Q: How does an antibody grip a surface where acidic side chains lie right beside exposed aromatic ones? The charges favor water, while the rings favor burial. That is the problem at this site on a HicB family antitoxin from Idiomarinaceae.

The target sequence is: MSQKLLRHRGYQGTVEVDFDKSCLYGKVLFIKSLITYAGATPDELKASFEQEVDEYIADCEAFNVEPEKPFSGTFQIRCSAELHKELSSEALNAGVSFNKYVVALLEQGTREQ

The starting Fv is: VH: QVQLVQSGAEVKKPGASVKVSCKASGYISLSLKMHWVRQAPGQGLEWMGYIQPFDGGTKYAQNFQDRVTMTRDTSISTAYMELSRLRSDDTAVYYCARGGLIEGANAFLYWGQGTTVTVSS VL: DIVMSQSPSSLSASVGDRVTITCKSSQSLYDSEDKLNYLAWYQQKPGKSPKLLIYWASYYISGVPDRFSGSGSGTDFTLTISSLQPEDFATYYCQQTKTGTTFGQGTKLEIK

Computed backbone of the complex, before any changes:
Amino acid sequence: MSQKLLRHRGYQGTVEVDFDKSCLYGKVLFIKSLITYAGATPDELKASFEQEVDEYIADCEAFNVEPEKPFSGTFQIRCSAELHKELSSEALNAGVSFNKYVVALLEQGTREQ
Amino acid sequence: QVQLVQSGAEVKKPGASVKVSCKASGYISLSLKMHWVRQAPGQGLEWMGYIQPFDGGTKYAQNFQDRVTMTRDTSISTAYMELSRLRSDDTAVYYCARGGLIEGANAFLYWGQGTTVTVSS
Amino acid sequence: DIVMSQSPSSLSASVGDRVTITCKSSQSLYDSEDKLNYLAWYQQKPGKSPKLLIYWASYYISGVPDRFSGSGSGTDFTLTISSLQPEDFATYYCQQTKTGTTFGQGTKLEIK
């Protein structure tokens, strides 16, 4: 199994090849801020990525803001009124909150079943 | 912490050029523009332009458009500003500056120490 | 281009005074999508680089003393120092960062 993403302090980043410049580069994923890095070798690329993540977190401290989290656990879904009604009815019948019921379905759906 | 360290003071004659360097003590971010700002003696701050280290793209203030060139060398974490056809009113302190890695926070958190350029006959 | 105007150009005050510096832009600095005003304030002492104090009109850089406050929206902004300290005598600049960037001409705050 191969790792396709760099990881540091809860952030993930891509690994790409720039054939014209004969180097590696990438960007941090799943946040709005654009954070890029580069290196001539895989080791230099990884060091650059880790340094950029560290600098991002330090900048958040300096600007007195919370770092963006790639996965907050909160998101919105747009669905049909019919599905919304069905999910609401099923949650009620199951005796749980709407959110808890939908999360259980999503967890089941993301497993290999 | 990022520190921006600039090249030393320059004395030039009218008509000459000056090239000021700005080296980041850490890694220079490819996602952040490096800005140049000058300040004439007793005067306010004047934005000159920026360079994007990622692709070398530049934007210059209109009154410098035909005389300024900004470049970078990402391998040594250094940005350059060259001002040509110098005149006495180009006498100023020249700063490099950049923001932080925060979406939409474009204010300049990091500044170089400044480079004094004196243009006199 | 957005023109930035500061007032006053200079101000004499004593330690302990409350001072207010204003900055006016020729166009609105408010962005309706993120609901932020793209206005920053800097402090500069003689022979030193500018120091960022406030961004987005009223957001404070870490470590800035509580006596500094920024307010305003749209085209009219203020920087207030509630009780001047000896180290606050400096020149203050506003900056717009909405389209390109432009600085105000500065306000020199001097000891009376």
């Amino acid at each position: 199994m191969s790792q396709k993403l760099l990881r540091h302090r809860g952030y993930q980043g891509t690994v790409e090849v720039d054939f014209d410049k004969s180097c590696l580069y990438g960007k941090v994923l799943f946040i709005k801020s654009l954070i890029t890095y580069a290196g001539a070798t895989p080791d230099e690329l990884k060091a650059s990525f880790e340094q950029e993540v560290d600098e991002y977190i330090a900048d958040c401290e300096a600007f007195n803001v919370e770092p963006e989290k790639p996965f907050s656990g909160t998101f919105q879904i747009r669905c049909s009124a019919e599905l919304h009604k069905e999910l609401s009815s099923e949650a009620l019948n199951a005796g749980v909150s709407f959110n808890k019921y939908v999360v259980a379905l999503l967890e089941q759906g993301t497993r290999e079943q | 912490q990022v520190q921006l360290v600039q090249s030393g003071a320059e004395v030039k004659k009218p008509g000459a050029s000056v090239k000021v360097s700005c080296k980041a003590s850490g890694y220079i971010s490819l996602s952040l523009k490096m800005h140049w700002v000058r300040q004439a003696p007793g005067q306010g701050l004047e934005w000159m332009g920026y360079i994007q280290p990622f692709d070398g793209g530049t934007k210059y203030a209109q009154n410098f458009q035909d005389r300024v060139t900004m470049t970078r060398d990402t391998s040594i974490s250094t940005a350059y500003m060259e001002l040509s056809r110098l005149r006495s009113d180009d006498t100023a302190v020249y700063y490099c500056a950049r923001g932080g890695l925060i979406e939409g926070a474009n204010a300049f958190l990091y500044w170089g120490q400044g480079t004094t350029v004196t243009v006199s006959s | 281009d957005i023109v930035m105007s500061q007032s006053p150009s200079s101000l004499s005050a004593s330690v302990g005074d409350r001072v207010t510096i204003t900055c006016k832009s020729s166009q609105s600095l408010y962005d309706s999508e993120d609901k932020l005003n793209y206005l920053a304030w800097y402090q500069q002492k003689p022979g030193k680089s500018p120091k960022l104090l406030i961004y987005w009109a009223s957001y404070y850089i870490s470590g800035v003393p509580d006596r500094f406050s920024g307010s305003g929206s749209g085209t009219d902004f203020t920087l207030t120092i509630s009780s001047l300290q000896p180290e606050d005598f400096a020149t203050y600049y506003c900056q717009q960062t909405k389209t390109g960037t432009t600085f105000g001409q500065g306000t020199k705050l001097e000891i009376k």

A: At the start, the third heavy-chain loop, CDR-H3, lies against a target helix bearing Glu55, Tyr56, Asp59 and Phe63, and the light chain helps cover its end. Every structure and outcome here is a computer prediction, and none is a measurement. Binder residues carry H: or L: for heavy or light chain, target residues have no prefix, and numbering is sequential along each chain.

Q: The first mutant changes H:Gly100 to Pro and L:Ile61 to Met. What happens?

A: The glycine only grazes Asp59 and Phe63, while the isoleucine rests on Ala62 and Phe63. The pair is predicted to bind better and becomes the baseline. Proline settles against Asp59 and Phe63, and methionine keeps the isoleucine's partners. The proline ring may fill a gap and stiffen the loop, though either change could be responsible.

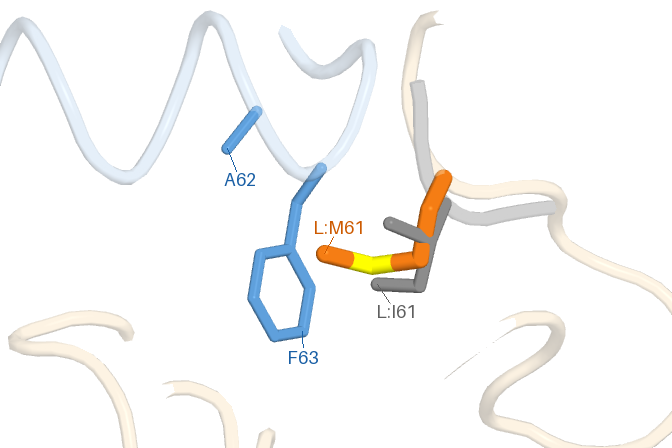
L:Ile61 to Met beside Ala62 and Phe63, with the old side chain gray, the new one orange and target residues blue. Dashes in these pictures mark polar contacts in a single prediction; the text follows the consensus of the predictions, so the two can differ.

Q: What about H:Leu101 to Pro with H:Glu103 to Arg?

A: The leucine touches Ile35, Glu52, Glu55 and Tyr56, and its backbone hydrogen-bonds to Asp59. The glutamate's backbone bonds to Ser33. Predicted affinity is much lower. Proline still meets Tyr56 and Asp59 but has no amide hydrogen to donate, and arginine brings positive charge near Lys32. Both could contribute.

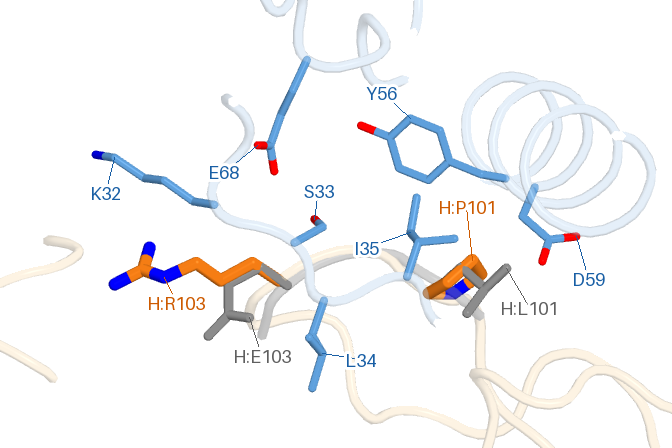
H:Leu101 to Pro and H:Glu103 to Arg, with Lys32, Ser33, Tyr56 and Asp59.

Q: And H:Leu30 to His with H:Arg98 to Asp?

A: The leucine skims Thr36, and the arginine forms a salt bridge with Glu55. This mutant is predicted to bind worse. Histidine gains contact with Thr36, Tyr37 and Ala38, but aspartate finds no lasting partner. Losing a positive charge beside an acidic helix probably outweighs the gain.

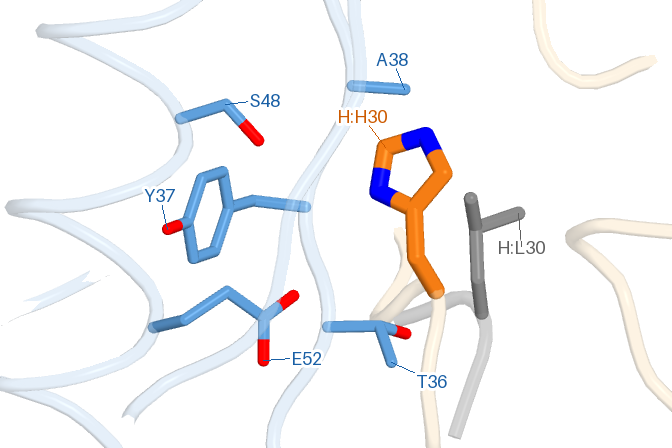
H:Leu30 to His near Thr36, Tyr37, Ala38 and Glu52.

Q: Suppose H:Pro53 to Val, H:Leu101 to Pro, H:Glu103 to Arg and H:Leu109 to Ala come together?

A: H:Pro53 has no stable target contact, H:Leu101 and H:Glu103 hold the helix and Ser33, and H:Leu109 leans on Asp59 and Phe63. The calculation disfavors the set. Valine stays clear, alanine keeps only Phe63, proline again loses the Asp59 bond, and arginine again approaches Lys32. The contacts don't explain why the penalty is milder than for those last two changes alone.

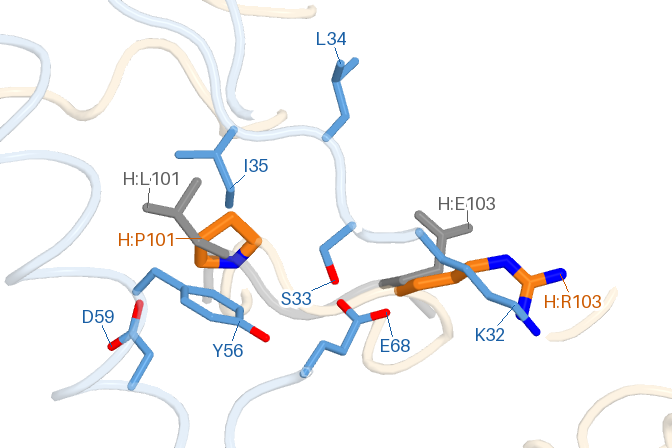
H:Leu101 to Pro and H:Glu103 to Arg, with Lys32, Ser33, Ile35 and Asp59.

Q: How about H:Ser31 to Met, H:Phe54 to Gln, H:Glu103 to Asn and L:Tyr55 to Ile?

A: The serine bonds to Leu34 and Thr36, the phenylalanine brushes Lys21, and the glutamate holds Ser33. The tyrosine lies against Phe63 and bonds to its backbone. Together the changes are predicted to diminish binding. Glutamine and asparagine largely preserve their contacts, but methionine loses the hydrogen bond to Leu34 and isoleucine the one to Phe63. The missing hydroxyls are plausible causes.

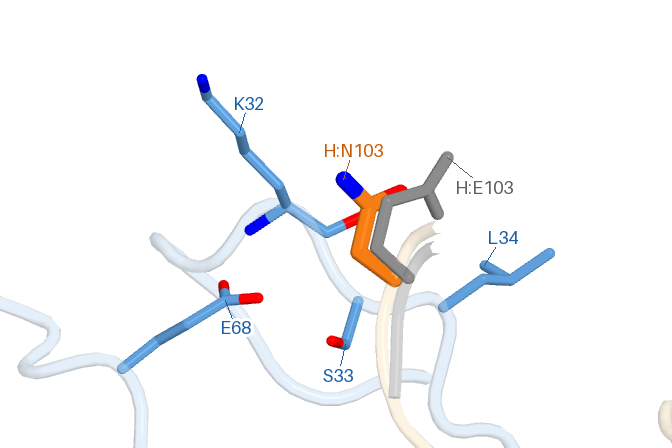
H:Glu103 to Asn beside Lys32 and Ser33.

Q: What does H:Pro100 to Ile do alone?

A: The proline sits against Asp59 and Phe63. Replacing it is predicted to be very harmful. No reliable bound arrangement emerges, so there are no new contacts to read. A branched side chain without the ring's constraint may not support the loop's shape.

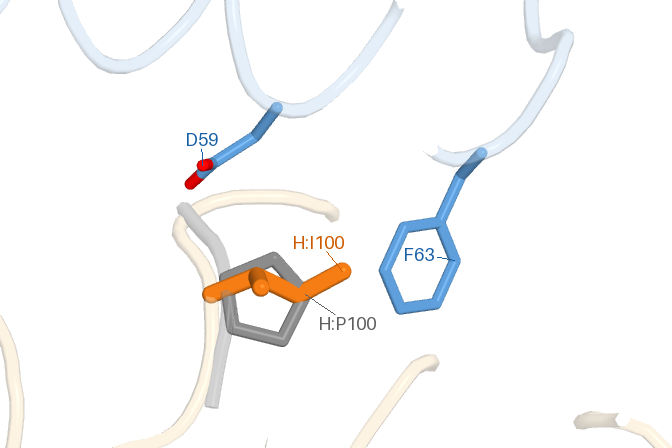
H:Pro100 to Ile with Asp59 and Phe63.

Q: In CDR-H1, what of H:Tyr27 to Arg and H:Ser29 to Asn?

A: The tyrosine touches Ala47 and Ser48, with a backbone bond to Gln51, and the serine hardly reaches Glu52. Predicted affinity is about the same, so the baseline stays. Asparagine bonds to Glu52 while arginine retains only Ser48, and the gain and losses may cancel.

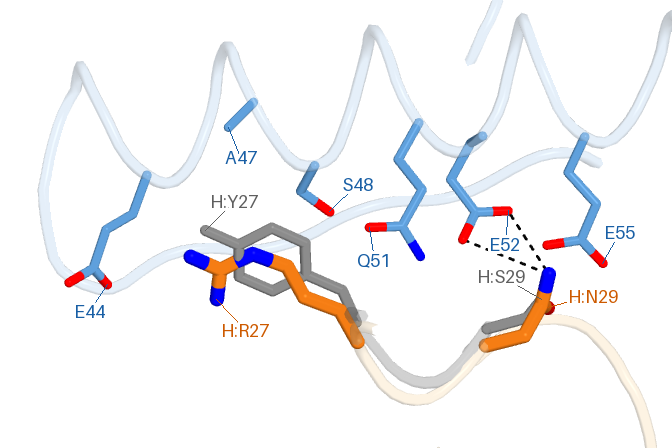
H:Tyr27 to Arg and H:Ser29 to Asn near Ser48, Gln51 and Glu52.

Q: And H:Arg98 to Asn with L:Ser62 to Met?

A: The arginine pairs with Glu55, and the serine meets Ala62 backbone to backbone. Predicted affinity is lower. Methionine keeps that bond and also reaches Asn64, but asparagine loses the salt bridge. Suspicion again falls on the missing charge, although that change isn't isolated.

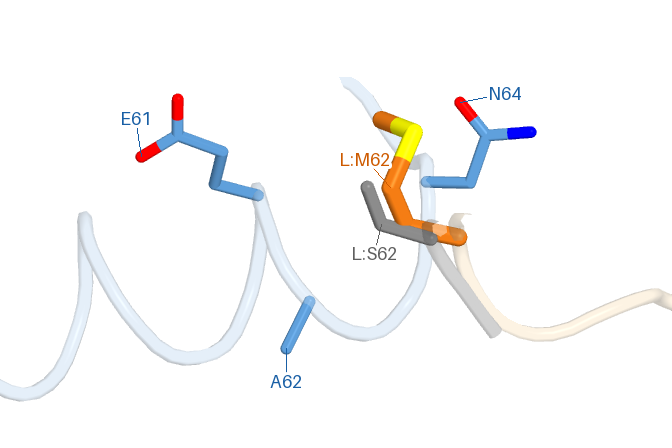
L:Ser62 to Met beside Glu61, Ala62 and Asn64.

Q: What comes of H:Tyr27 to Phe, H:Arg98 to Lys, H:Glu103 to Met and L:Ser62 to Tyr?

A: The old residues meet, respectively, the patch around Ser48 and Gln51, then Glu55, Ser33 and Ala62. The combination is predicted to be harmless, but isn't kept. Those contacts all survive, and Glu44, Lys32 and Asn64 are added. Lysine preserves the Glu55 salt bridge, suggesting that positive charge matters more there than arginine's particular shape.

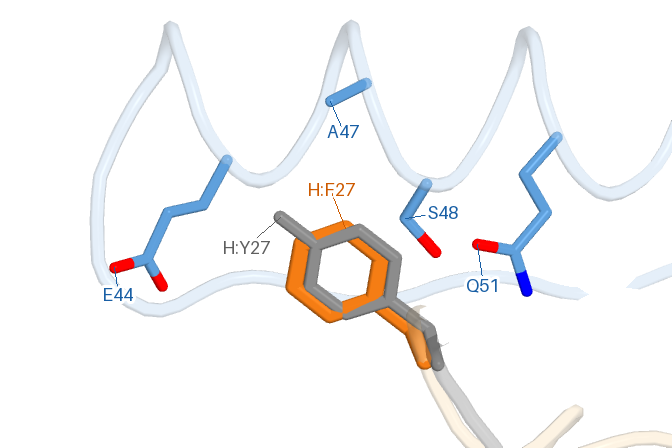
H:Tyr27 to Phe with Glu44, Ala47, Ser48 and Gln51.

Q: Take H:Gln52 to Glu, H:Leu101 to Pro, H:Glu103 to Pro and H:Ala105 to Val. How do they fare?

A: The glutamine has no regular partner, the leucine and glutamate make backbone bonds to Asp59 and Ser33, and the alanine touches Phe63. This mutant is predicted to bind far worse. The new glutamate stays clear and valine keeps Phe63. Both prolines lose their predecessors' bonds, probably the main cost, even though H:Pro101 picks up one to Ser33.

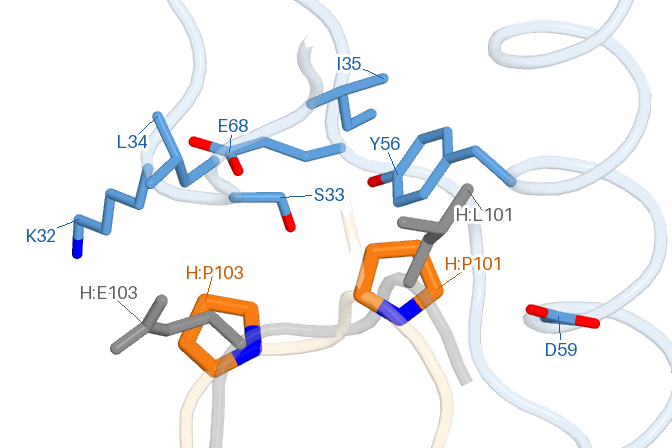
H:Leu101 to Pro and H:Glu103 to Pro, with Lys32, Ser33, Tyr56 and Asp59.

Q: What about H:Met34 to Ile, H:Gln52 to Glu, H:Glu103 to His and L:Tyr60 to His?

A: The first two lack consistent target contacts, the glutamate holds Ser33, and the tyrosine grazes Phe63 and Asn64. The set is predicted to boost binding, and all four changes join the baseline. H:His103 keeps the Ser33 bond and rests on Lys32, while H:Arg98 gains a salt bridge to Asp59. Other replacements for H:Glu103 also reach Lys32, so indirect effects on loop position may matter, and no single change earns the credit.

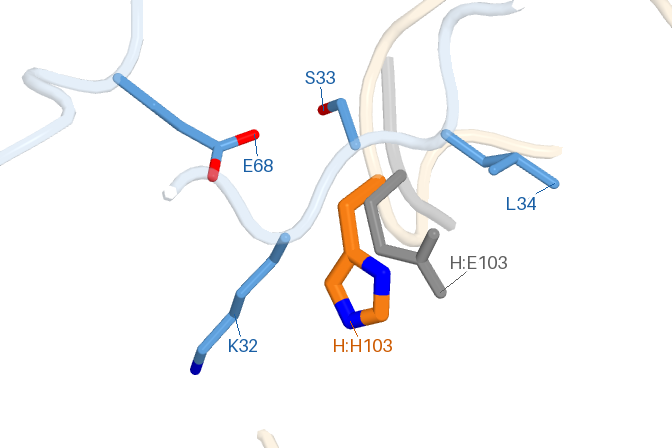
H:Glu103 to His beside Lys32 and Ser33.

Q: And L:Tyr59 to Arg?

A: The tyrosine doesn't steadily engage the target. Predicted binding is essentially unchanged, and the baseline stands. Arginine only skirts Phe63, Asn64 and Val65, presumably too loosely to matter.

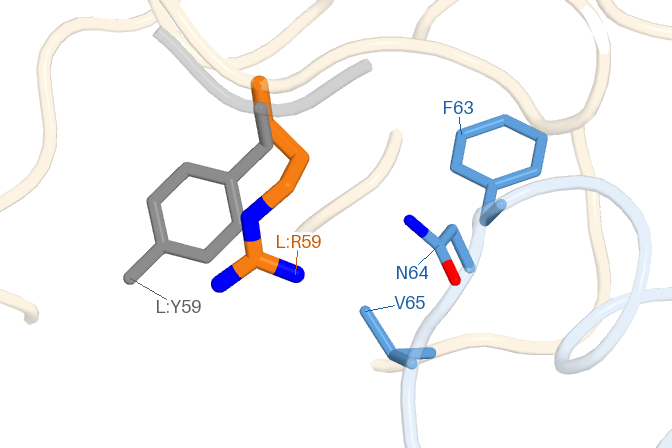
L:Tyr59 to Arg near Phe63, Asn64 and Val65.

Q: What happens with H:Pro100 to Gln?

A: Proline still rests on Asp59 and Phe63. The change is strongly disfavored by the calculation. Glutamine touches the same residues, yet H:Val2 loses Glu55 and H:Leu109 loses Ala62. Together with the isoleucine result, this suggests that proline's value lies in shaping the backbone.

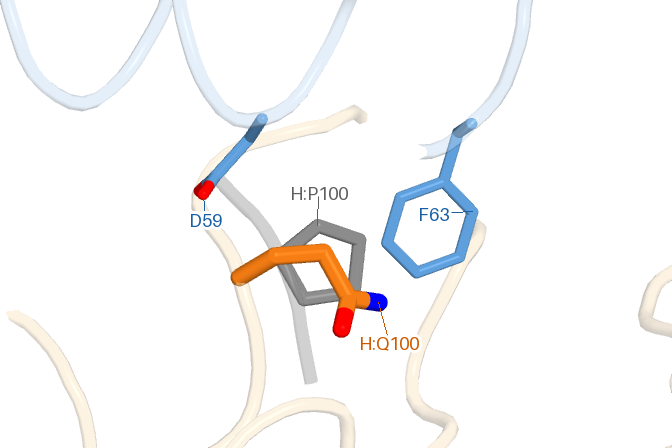
H:Pro100 to Gln with Asp59 and Phe63.

Q: How does H:Tyr110 to Lys turn out?

A: The tyrosine hydrogen-bonds to Asp59. The swap is predicted to be neutral and isn't adopted. Lysine gives up that bond and just reaches Glu55. General attraction to the acidic helix may compensate, or the bond may be worth little.

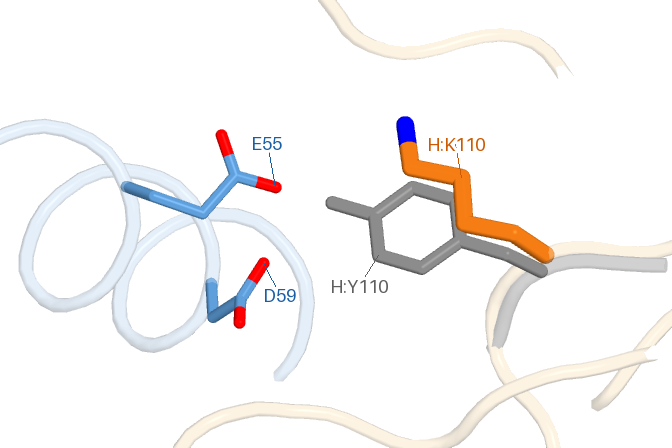
H:Tyr110 to Lys near Glu55 and Asp59.

Q: And L:Met61 to Val?

A: Methionine covers Ala62 and Phe63. With valine, the design is predicted to bind worse. The shorter side chain makes only glancing contact with those residues and Asn64, so reach seems to matter here.

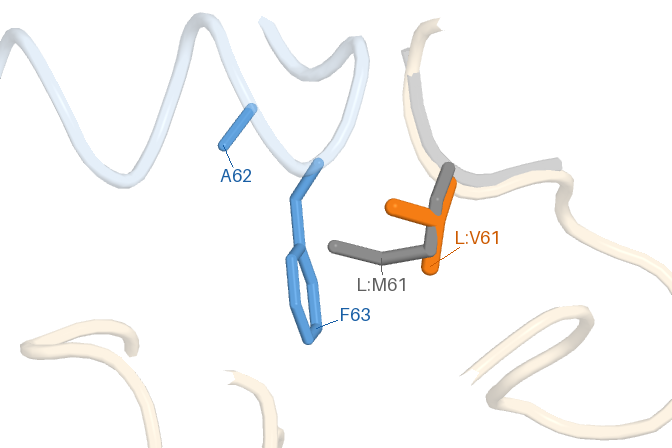
L:Met61 to Val beside Ala62 and Phe63.

Q: What does H:Leu109 to Gly do?

A: In this baseline the leucine also lies on Ala62 and Phe63. Its removal is predicted to be helpful, giving a new baseline. Glycine scarcely touches Phe63, and some neighboring packing is lost, but H:Tyr27 gains hydrogen bonds to Gln51 and Glu55, and H:Leu30 meets Tyr37. Less bulk may let the antibody seat itself differently.

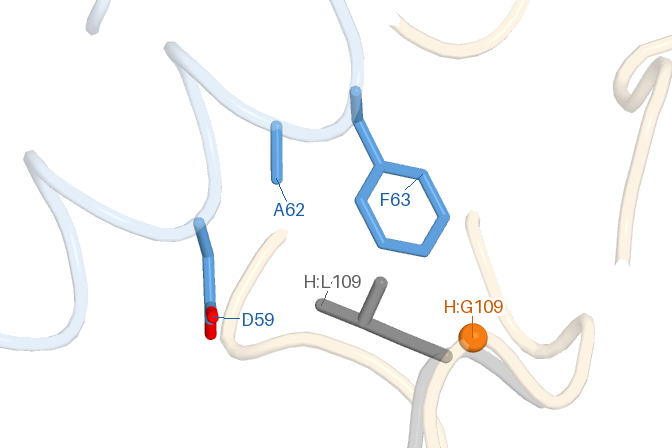
H:Leu109 to Gly with Asp59, Ala62 and Phe63.

Q: And H:Leu101 to Ile?

A: Leucine presses on Glu55 and Tyr56, with its backbone bonded to Asp59. Predicted affinity hardly moves, so leucine stays. Isoleucine retains all of this and adds Ile35. Unlike proline, it keeps the amide hydrogen, which probably explains the tolerance.

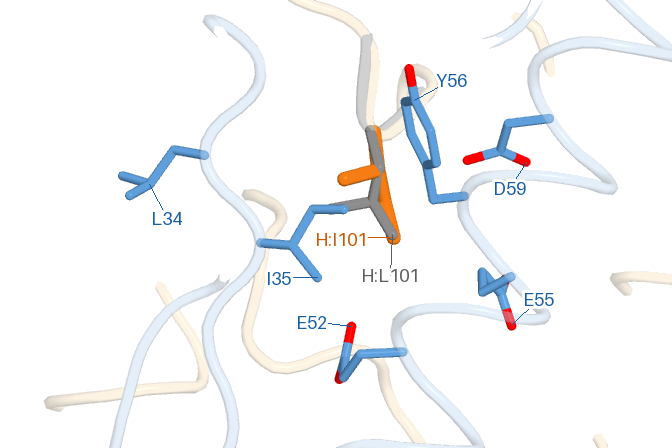
H:Leu101 to Ile among Ile35, Glu55, Tyr56 and Asp59.

Q: Which design comes out best overall?

A: The baseline containing H:Leu109 to Gly, which is predicted to bind far better than the start, with a confidently modelled interface. It also carries H:Met34 to Ile, H:Gln52 to Glu, H:Gly100 to Pro, H:Glu103 to His, L:Tyr60 to His and L:Ile61 to Met.

Its sequence is: VH: QVQLVQSGAEVKKPGASVKVSCKASGYISLSLKIHWVRQAPGQGLEWMGYIEPFDGGTKYAQNFQDRVTMTRDTSISTAYMELSRLRSDDTAVYYCARGPLIHGANAFGYWGQGTTVTVSS VL: DIVMSQSPSSLSASVGDRVTITCKSSQSLYDSEDKLNYLAWYQQKPGKSPKLLIYWASYHMSGVPDRFSGSGSGTDFTLTISSLQPEDFATYYCQQTKTGTTFGQGTKLEIK

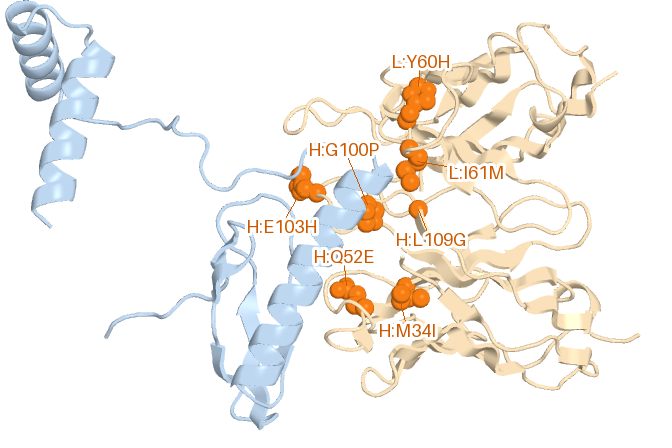
The final complex, with the target pale blue, the binder pale orange and side chains that differ from the start as orange spheres.

Q: So what does this target want from a binder?

A: The predictions favor a CDR-H3 shaped to the acidic helix. That means proline at H:100 against Asp59 and Phe63, leucine or isoleucine at H:101 with its backbone free to bond to Asp59, and probably a positive side chain at H:98 near Glu55. H:103 seems more flexible, with histidine in the best design and its backbone bonded to Ser33.

Around Phe63, the favored design provides hydrophobic cover from H:Ile102, L:Leu52, L:Tyr55 and a long side chain at L:61, while H:109 does better as glycine than as leucine. Hydrogen bonds line the edges, from L:Tyr55 and L:Ser62 at the helix end and from H:Tyr27, H:Ser29 and H:Ser31 on the other side.

The calculations argue against replacing H:Pro100 or shortening L:Met61 to valine. Less directly, since the evidence comes from combined changes, they disfavor proline at H:101 and a neutral or acidic residue at H:98.